# Interface mutations in a nanobody designed against nucleoid protein MC1

The target is nucleoid protein MC1 from Halobacteria.

Target sequence: MVREDGKRNFALRDTDGTEDSVFSGSTPRQAALKAARRLESVGESEDAAPRSEIRLREKGTDKVHVYEAWAWESNSPDDKPDWMPAEITQANVAKQGIEHLESR

Starting nanobody, numbered sequentially along its chain: EVQLLESGGGEVQPGGSLRLSCAASGSSFDFSYMSWYRQAPGKQREWVSTISDDGTISYAESVKGRFTISRDNAKNTLYLQMSSLRAEDTAVYYCARFDLDRGRGGGLLSYWGQGTLVTVKP

The predicted pose of the binder on its target:
């Protein structure tokens, strides 16, 4: 489902099919990156970051975008604005595929 | 590869307005923090404003209420609307980009434009 601003909404699916969180994005990858920043397991560097699977259902469809996702902590720049914390959670994702929910 | 190109600078009288633009190339613009900085002659570069990937906005106290930052992710463009300009706003204004999906070691990768000069005449 496309919003008035051209973005789509994606529901984060749990292993039991529960959809409690929604992420928006112009692409499924943008939504996946936002979800990945919320991962509970965070590495000290990208290389040390634990890998997880993220499943995002494009709302209004049965299409489920599947990503490998990982998150890590990085130091903020020396001249950061005051509101920015000293460390920032970064994230990356790799597309694994698309699954369709079965009807019937 | 990320490249940033500022435009919209120029000369303006006190109380005037200018709109700066920063055109960004490369992927993942919408997963970045975007900032404006400025550097007056003989001074250190100072932070002006930041807009996060989710749209959270912060301003330096010296520009709050006069400047408005915005981004257009469809056009990969950052903006700074400057109003009520004063002589002390004269500086080279720089666009800065901090990508959230890339890093090296424990630090954010940052990208900077070449700057655009804003001159507020006395």
């Amino acid at each position: 489902m496309v919003r008035e601003d051209g973005k789509r909404n994606f529901a984060l699916r749990d292993t039991d099919g529960t959809e409690d969180s929604v992420f928006s994005g112009s692409t499924p990858r943008q939504a996946a990156l936002k979800a990945a920043r919320r991962l509970e397991s965070v590495g000290e560097s990208e290389d040390a970051a634990p890998r997880s699977e993220i499943r995002l259902r494009e709302k209004g469809t049965d299409k489920v975008h599947v990503y490998e996702a990982w998150a890590w902590e990085s130091n903020s720049p020396d001249d950061k604005p005051d509101w920015m914390p000293a460390e920032i959670t970064q994230a990356n994702v790799a597309k694994q595929g698309i699954e369709h929910l079965e009807s019937r | 590869e990320v490249q940033l190109l500022e435009s919209g600078g120029g000369e303006v009288q006190p109380g005037g307005s200018l709109r700066l633009s920063c055109a960004a190339s490369g992927s993942s613009f919408d997963f970045s923090y975007m900032s404006w900085y400025r550097q007056a002659p003989g001074k250190q570069r100072e932070w002006v404003s930041t807009i996060s990937d989710d749209g959270t906005i912060s301003y330096a106290e010296s520009v709050k209420g006069r400047f408005t930052i915005s981004r257009d992710n469809a056009k990969n463009t950052l903006y700074l609307q400057m109003s009520s300009l004063r002589a002390e706003d004269t500086a080279v204004y720089y666009c800065a980009r901090f990508d959230l999906d890339r890093g090296r070691g424990g630090g954010l990768l940052s990208y900077w434009g070449q700057g655009t000069l804003v001159t507020v005449k006395p």

All structures and binding outcomes described here are computed predictions rather than measurements.

## Trial 1. Positions 33 and 50

Mutating the nanobody's Tyr33 to Phe in CDR1 and Thr50 to Trp in CDR2 is predicted to stabilize the complex. Tyr33 lies against target Trp83, Met84 and Ile88. Afterwards, Phe33 covers Ile88, while Trp50 reaches both Trp83 and Met84, where threonine reached only Trp83. More nonpolar surface plausibly suits this hydrophobic patch, though neither mutation can be credited separately. This variant becomes the working design.

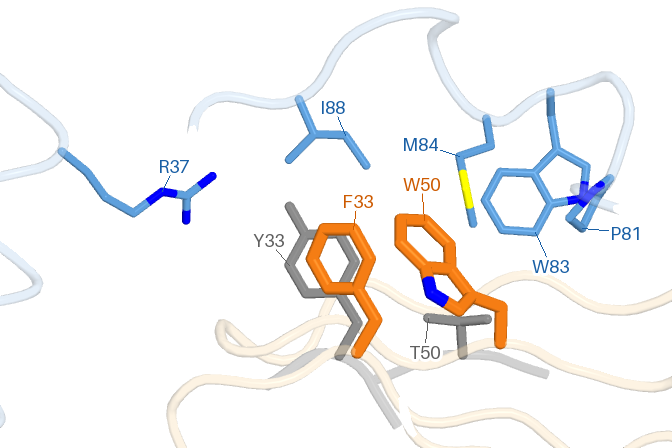
Tyr33 to Phe and Thr50 to Trp near target Trp83, Met84 and Ile88, with old side chains gray, new ones orange and target residues blue. Only one of the repeated predictions is pictured each time, with dashes for its possible hydrogen bonds; some don't hold up in repeat predictions, and the text doesn't count them.

## Trial 2. Position 103

With Gly103 to Ser in CDR3, the nanobody greatly underperforms the working design in silico. The glycine only grazes target Glu46, Trp72 and Gln90, and the variant has no reliable modelled pose. These faint contacts do not explain the loss, and Gly103 stays.

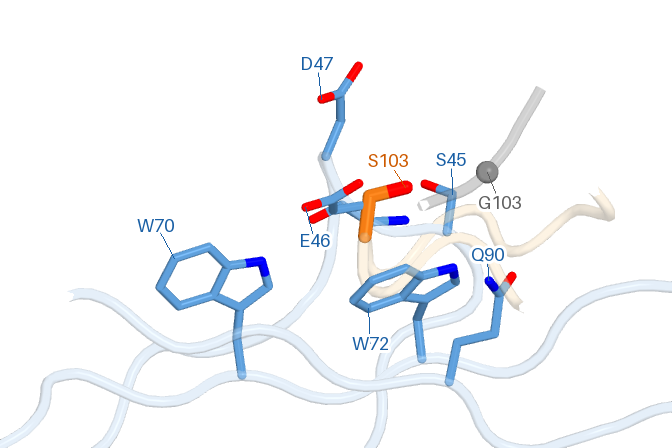
Gly103 to Ser, overlaid on the earlier pose near target Glu46, Trp72 and Gln90.

## Trial 3. Positions 30 and 102

Together, Asp30 to Gly in CDR1 and Arg102 to Tyr in CDR3 are predicted to destabilize the complex severely. Asp30 hydrogen-bonds to and rests against target Gln30, while the Arg102 backbone bonds to target Gln90. The variant cannot be placed with confidence, and either mutation could be responsible. Neither is kept.

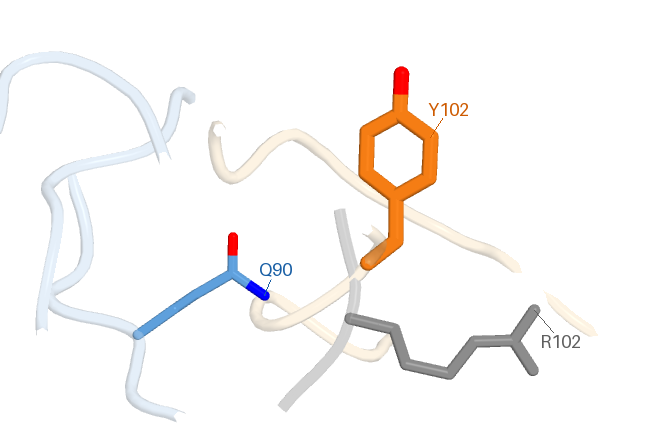
Arg102 to Tyr, overlaid on the earlier pose near target Gln90.

## Trial 4. Positions 100 and 106

The CDR3 pair Leu100 to His and Gly106 to Asn underperforms by a wide margin in silico. Both original residues use backbone hydrogen bonds, Leu100 to target Gln90 and Ala91, and Gly106 to target Asn75. No dependable pose emerges, perhaps because the new side chains disturb the loop shape that aligns these bonds. Both are discarded.

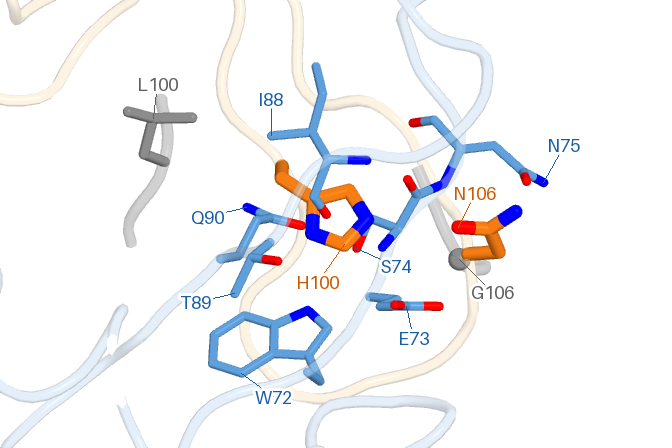
Leu100 to His and Gly106 to Asn, overlaid on the earlier pose near target Asn75, Ile88 and Gln90.

## Trial 5. Position 53

Asp53 to Tyr in CDR2 is predicted to destabilize the complex strongly. It removes a salt bridge to target Arg37 and leaves the binding geometry uncertain. In this sequence context, the lost charge pair apparently goes uncompensated, and the working design is unchanged.

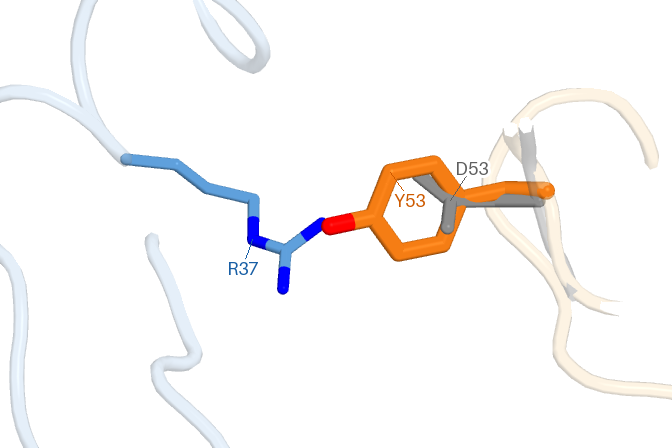
Asp53 to Tyr, overlaid on the earlier pose near target Arg37.

## Trial 6. Position 31

A variant with Phe31 to Leu in CDR1 underperforms sharply in silico. Phe31 sits against Leu33 and Arg37 on a target helix, whereas the leucine variant finds no convincing pose. Hydrophobicity alone seems insufficient, and the broad, flat ring may be what fits. Phe31 remains.

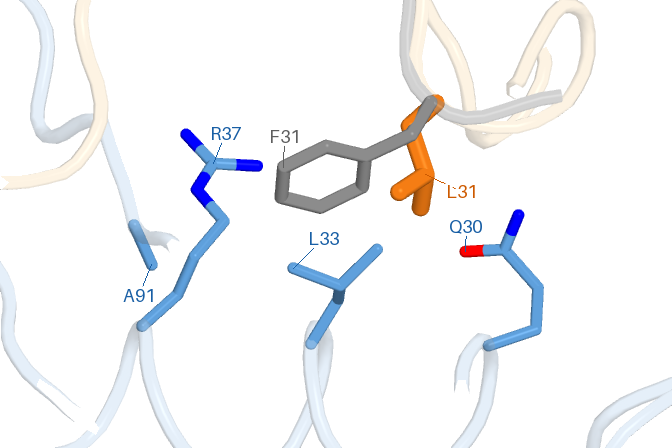
Phe31 to Leu, overlaid on the earlier pose near target Leu33 and Arg37.

## Trial 7. Position 102

On its own, Arg102 to Tyr is predicted to destabilize the complex severely, so it could account for the outcome of trial 3. The pose is again unresolved. Arg102 bonds to target Gln90 through its backbone, which tyrosine could also do, suggesting that the rigid ring is poorly accommodated. The mutation is dropped.

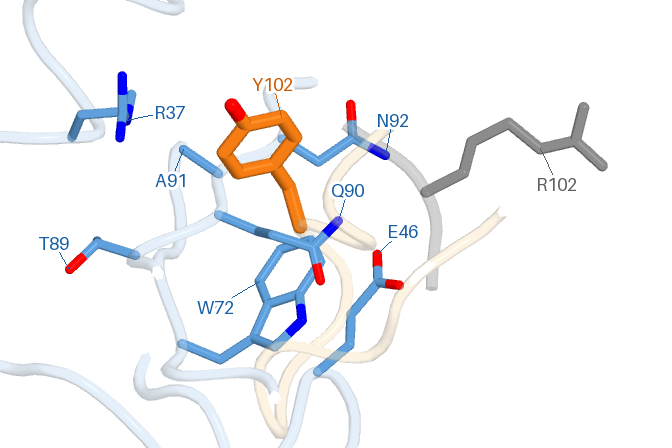
Arg102 to Tyr, overlaid on the earlier pose near target Glu46, Trp72 and Gln90.

## Trial 8. Positions 53, 103 and 109

Combining Asp53 to Tyr, Gly103 to Ser and Leu109 to Ile gives a variant that outperforms the working design in silico. Tyr53 replaces the salt bridge with a hydrogen bond to target Arg37 and lies against both it and target Lys34, whose long side chains suit an aromatic neighbour. Ser103 meets and hydrogen-bonds to target Trp72, which glycine only brushed. Elsewhere, the nanobody gains hydrogen bonds from the Asp30 backbone to target Gln30 and from framework Tyr37 to target Asp79.

CDR3 residue 109 has no steady target contact before or after. Since the other two mutations each fare poorly alone, either Ile109 helps indirectly or those two depend on each other; the contacts cannot say which. All three are carried forward.

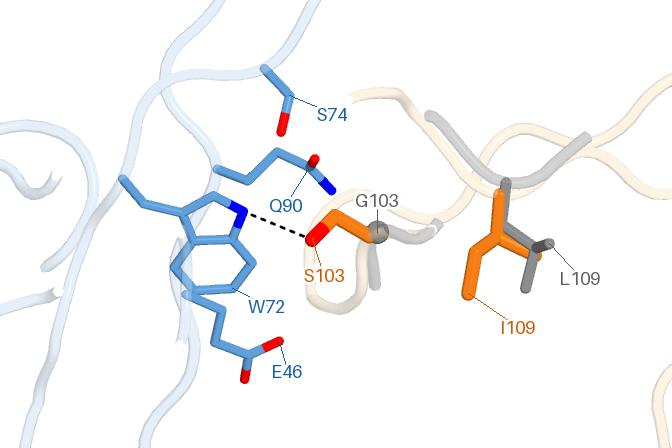
Gly103 to Ser and Leu109 to Ile, with target Glu46, Trp72, Ser74 and Gln90.

## Trial 9. Position 101

Asp101 to Lys in CDR3 is predicted to destabilize the complex greatly. Asp101 forms a salt bridge with target Arg29 and a backbone hydrogen bond to target Asn92. Reversing the charge probably turns attraction into repulsion, and no credible pose results. The aspartate stays.

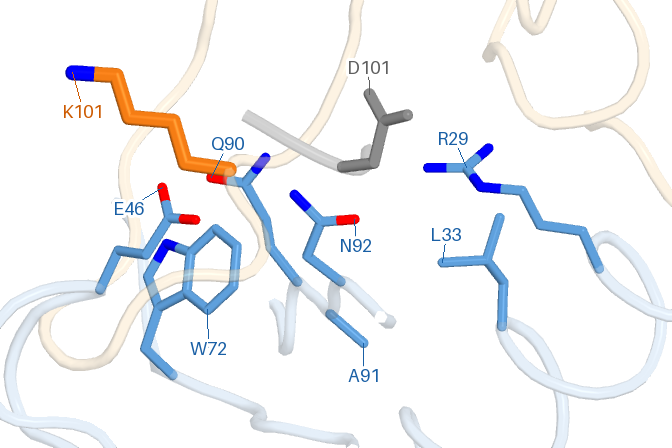
Asp101 to Lys, overlaid on the earlier pose near target Arg29 and Asn92.

## Trial 10. Position 30

Changing Asp30 to Asn makes the nanobody underperform heavily in silico. Asp30 touches target Gln30 and bonds to it through the backbone, but the variant's placement is uncertain. Because asparagine has nearly the same shape, the negative charge may matter, although no salt bridge explains why. Asp30 is retained.

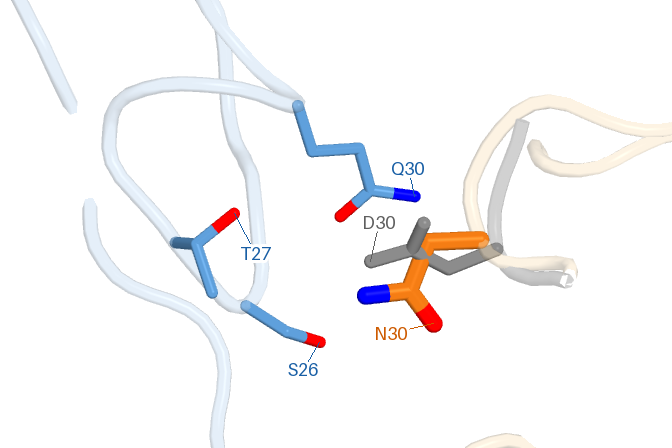
Asp30 to Asn, overlaid on the earlier pose near target Ser26, Thr27 and Gln30.

## Trial 11. Position 58

In CDR2, Ser58 to Asn is predicted to destabilize the complex markedly. Ser58 nestles against target Trp83 and hydrogen-bonds to it. The variant lacks a trustworthy pose, possibly because the longer amide cannot make that bond in the same space, and it is set aside.

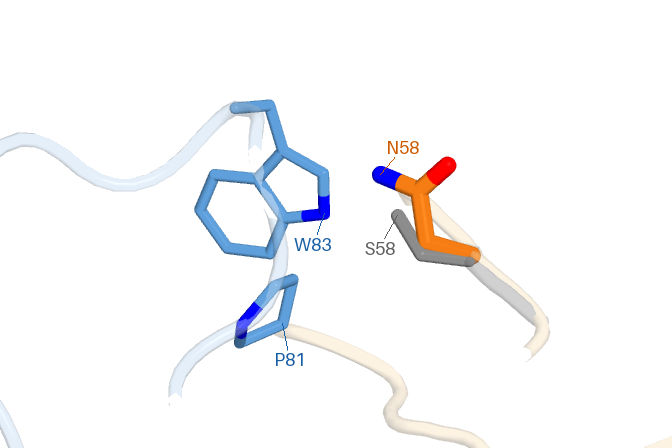
Ser58 to Asn, overlaid on the earlier pose near target Pro81 and Trp83.

## Trial 12. Positions 31, 53 and 100

The combination of Phe31 to Thr, Tyr53 to Trp and Leu100 to Ile greatly underperforms in silico. It alters both rings facing the target helix at Leu33, Lys34 and Arg37, and adds a branch beside the backbone that bonds to target Gln90 and Ala91. Without a reliable pose, the loss cannot be apportioned. None is adopted.

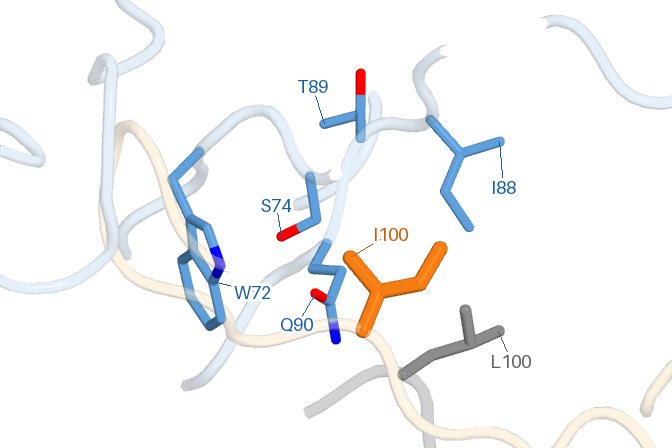
Leu100 to Ile, overlaid on the earlier pose near target Ile88, Thr89 and Gln90.

## Trial 13. Position 106

Gly106 to Ser is predicted to stabilize the complex. Glycine offers target Asn75 a backbone hydrogen bond, whereas the serine hydroxyl bonds to both its backbone and its side chain. A compact polar group seems well matched to this target loop.

Contacts also shift elsewhere. Framework Trp47 takes over from Tyr37 in touching and bonding to target Asp79 and also reaches target Lys80, while Trp50 loses contact with target Pro77. Ser106 joins the working design.

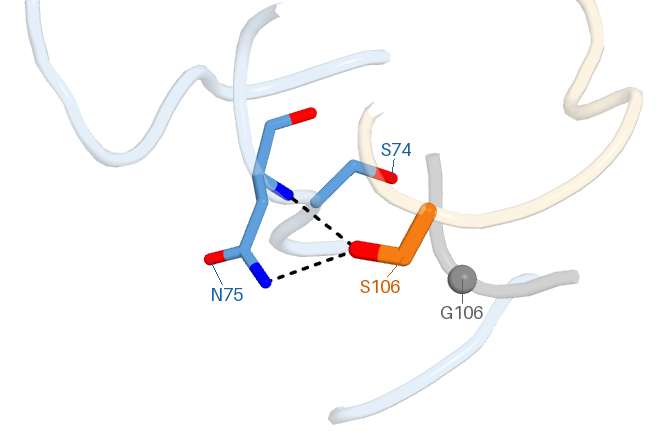
Gly106 to Ser beside target Ser74 and Asn75.

## Trial 14. Positions 30 and 98

With Asp30 to Tyr and, in CDR3, Phe98 to Arg, the nanobody underperforms severely in silico. Asp30 contacts target Gln30, and Phe98 rests on target Pro77 and Ile88. A charge on that nonpolar patch is plausibly costly, but so is bulk at position 30, and no clear pose separates the two. Both are rejected.

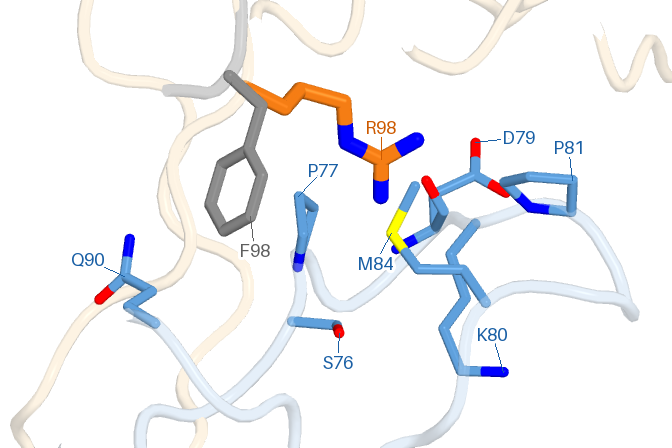
Phe98 to Arg, overlaid on the earlier pose near target Pro77, Pro81 and Met84.

## Trial 15. Position 102

Arg102 to Asn performs about as well as the working design in silico. The backbone hydrogen bond to target Gln90 persists, suggesting that arginine's charge is dispensable. Asp101 gains contact with target Leu33, and Ser103 with target Glu46 and Trp72, while the nanobody's Asp54 loses a salt bridge to target Lys7. These shifts may cancel, and Arg102 stays.

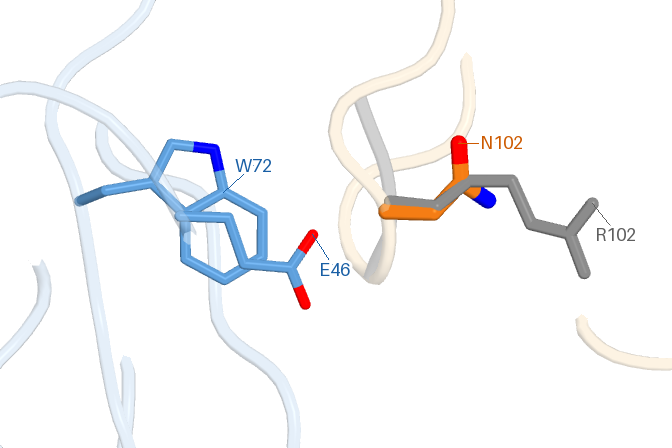
Arg102 to Asn, with target Glu46 and Trp72.

## Trial 16. Position 30

Asp30 to Leu is predicted to destabilize the complex strongly. Leucine scarcely reaches target Gln30, and the backbone hydrogen bond disappears. In CDR2, Tyr53 parts from target Lys34, and Asp54 loses its salt bridges to target Lys7 and Lys34. Asp30, which is kept, may therefore help seat both loops.

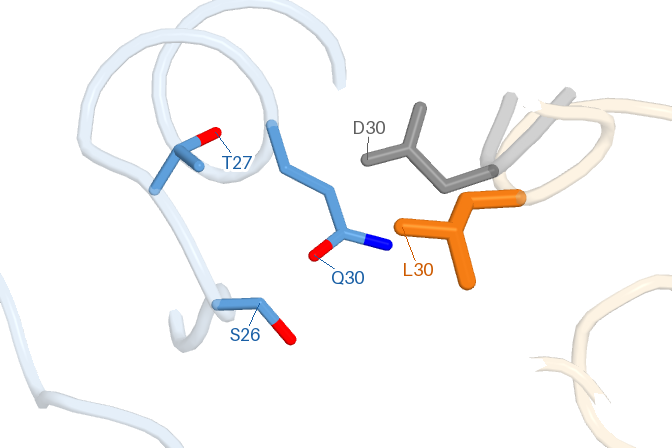
Asp30 to Leu near target Ser26, Thr27 and Gln30.

## Trial 17. Positions 33, 98 and 107

A variant carrying Phe33 to Gln, Phe98 to Leu and Gly107 to Thr underperforms by a large margin in silico, and its pose differs. Phe33 covers target Trp83, Met84 and Ile88 in the working design, whereas Gln33 merely skims target Ile88 and Gln90. Leu98 holds target Pro77 but loses Ile88, and Thr107 in CDR3 forfeits glycine's backbone bond to target Asn75. Reduced aromatic packing probably contributes, though no mutation is isolated. All are discarded.

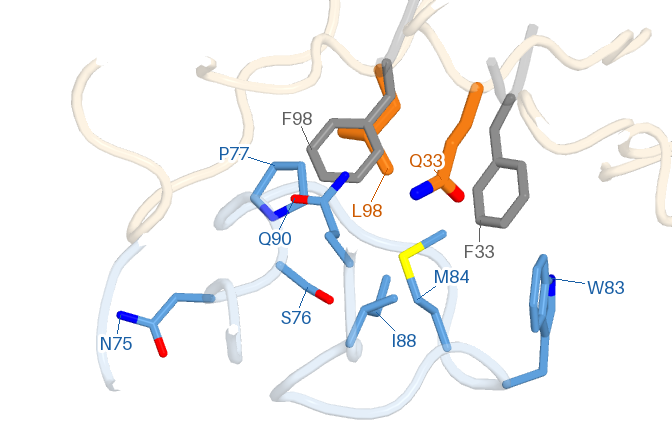
Phe98 to Leu and Phe33 to Gln near target Pro77, Trp83, Met84 and Ile88.

## Trial 18. Positions 98 and 100

Pairing Phe98 to Trp with Leu100 to Phe is predicted to destabilize the complex severely. Both original side chains meet target Ile88, so enlarging them together may crowd it and strain the backbone bond from residue 100 to target Ala91. The variant has no well-defined pose and is not retained.

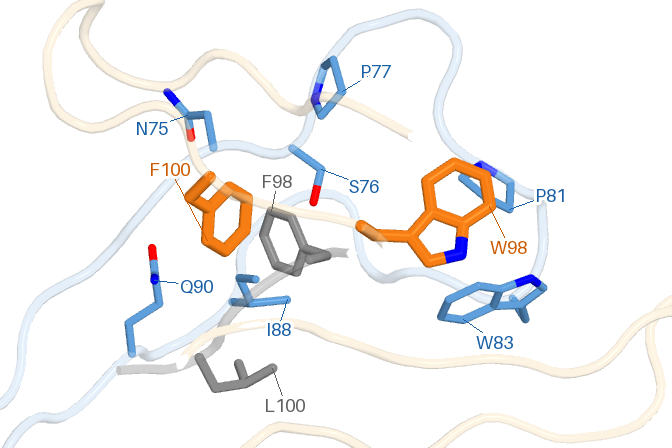
Phe98 to Trp and Leu100 to Phe near target Pro77, Ile88 and Gln90.

## Trial 19. Positions 31, 103 and 106

Phe31 to Leu, Ser103 to Gly and Ser106 to Gly together underperform drastically in silico. They remove the ring lying on target Leu33, Lys34 and Arg37 and the Ser106 hydroxyl bonded to target Asn75; Ser103 by now has only glancing contacts. No secure pose remains. Trials 6 and 13 suggest that positions 31 and 106 both contribute, and the working design stands.

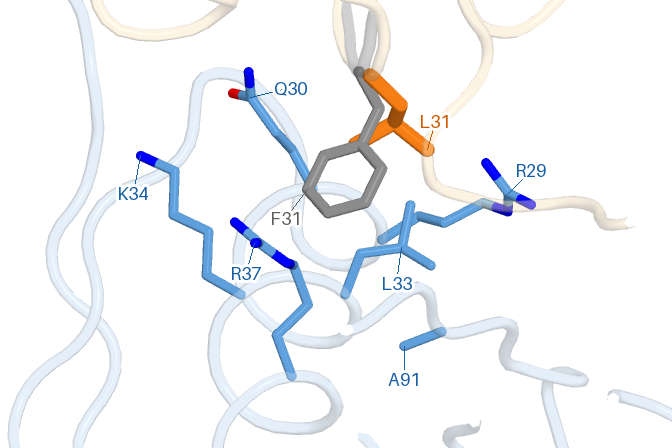
Phe31 to Leu, overlaid on the earlier pose near target Leu33, Lys34 and Arg37.

## The resulting design and the preferences of MC1

The best design is that of trial 13, which far outperforms the start in silico. It carries Tyr33 to Phe, Thr50 to Trp, Asp53 to Tyr, Gly103 to Ser, Gly106 to Ser and Leu109 to Ile.

Final sequence: EVQLLESGGGEVQPGGSLRLSCAASGSSFDFSFMSWYRQAPGKQREWVSWISYDGTISYAESVKGRFTISRDNAKNTLYLQMSSLRAEDTAVYYCARFDLDRSRGSGLISYWGQGTLVTVKP

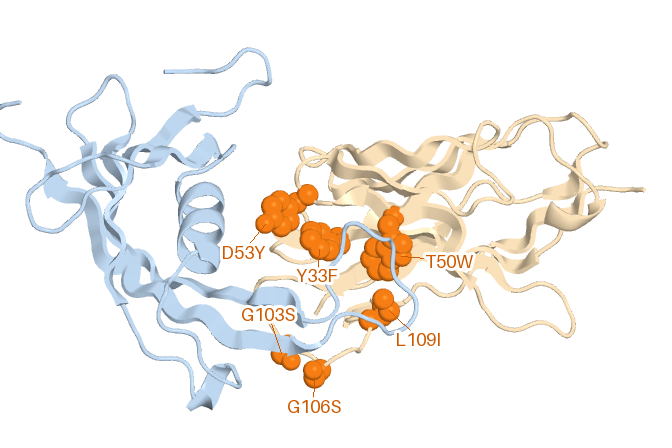
The whole final complex, with the target pale blue, the nanobody pale orange and side chains that differ from the start as orange spheres.

The predictions favor aromatic coverage of two surfaces. Phe31 and Tyr53 face the target helix bearing Leu33, Lys34 and Arg37. Phe33, Trp47, Trp50 and Phe98, joined by aliphatic Leu100 and Ile109, cover target Pro77, Pro81, Trp83, Met84 and Ile88. Tyr53, Ser103 and Ile109 are supported only as a set.

Among polar residues, they favor acidic Asp101 opposite target Arg29, Asp54 near target Lys7 and Lys34, and Asp30 beside target Gln30. Small hydroxyl side chains at 58 and 106 bond to target Trp83 and Asn75, respectively, while the CDR3 backbone engages target Asn75 and the strand from Gln90 to Asn92.

They disfavor reversing the charge at nanobody position 101, replacing Asp30, removing the ring at 31, lengthening Ser58 to asparagine, enlarging 98 and 100 together, and placing tyrosine at 102, where asparagine is tolerated.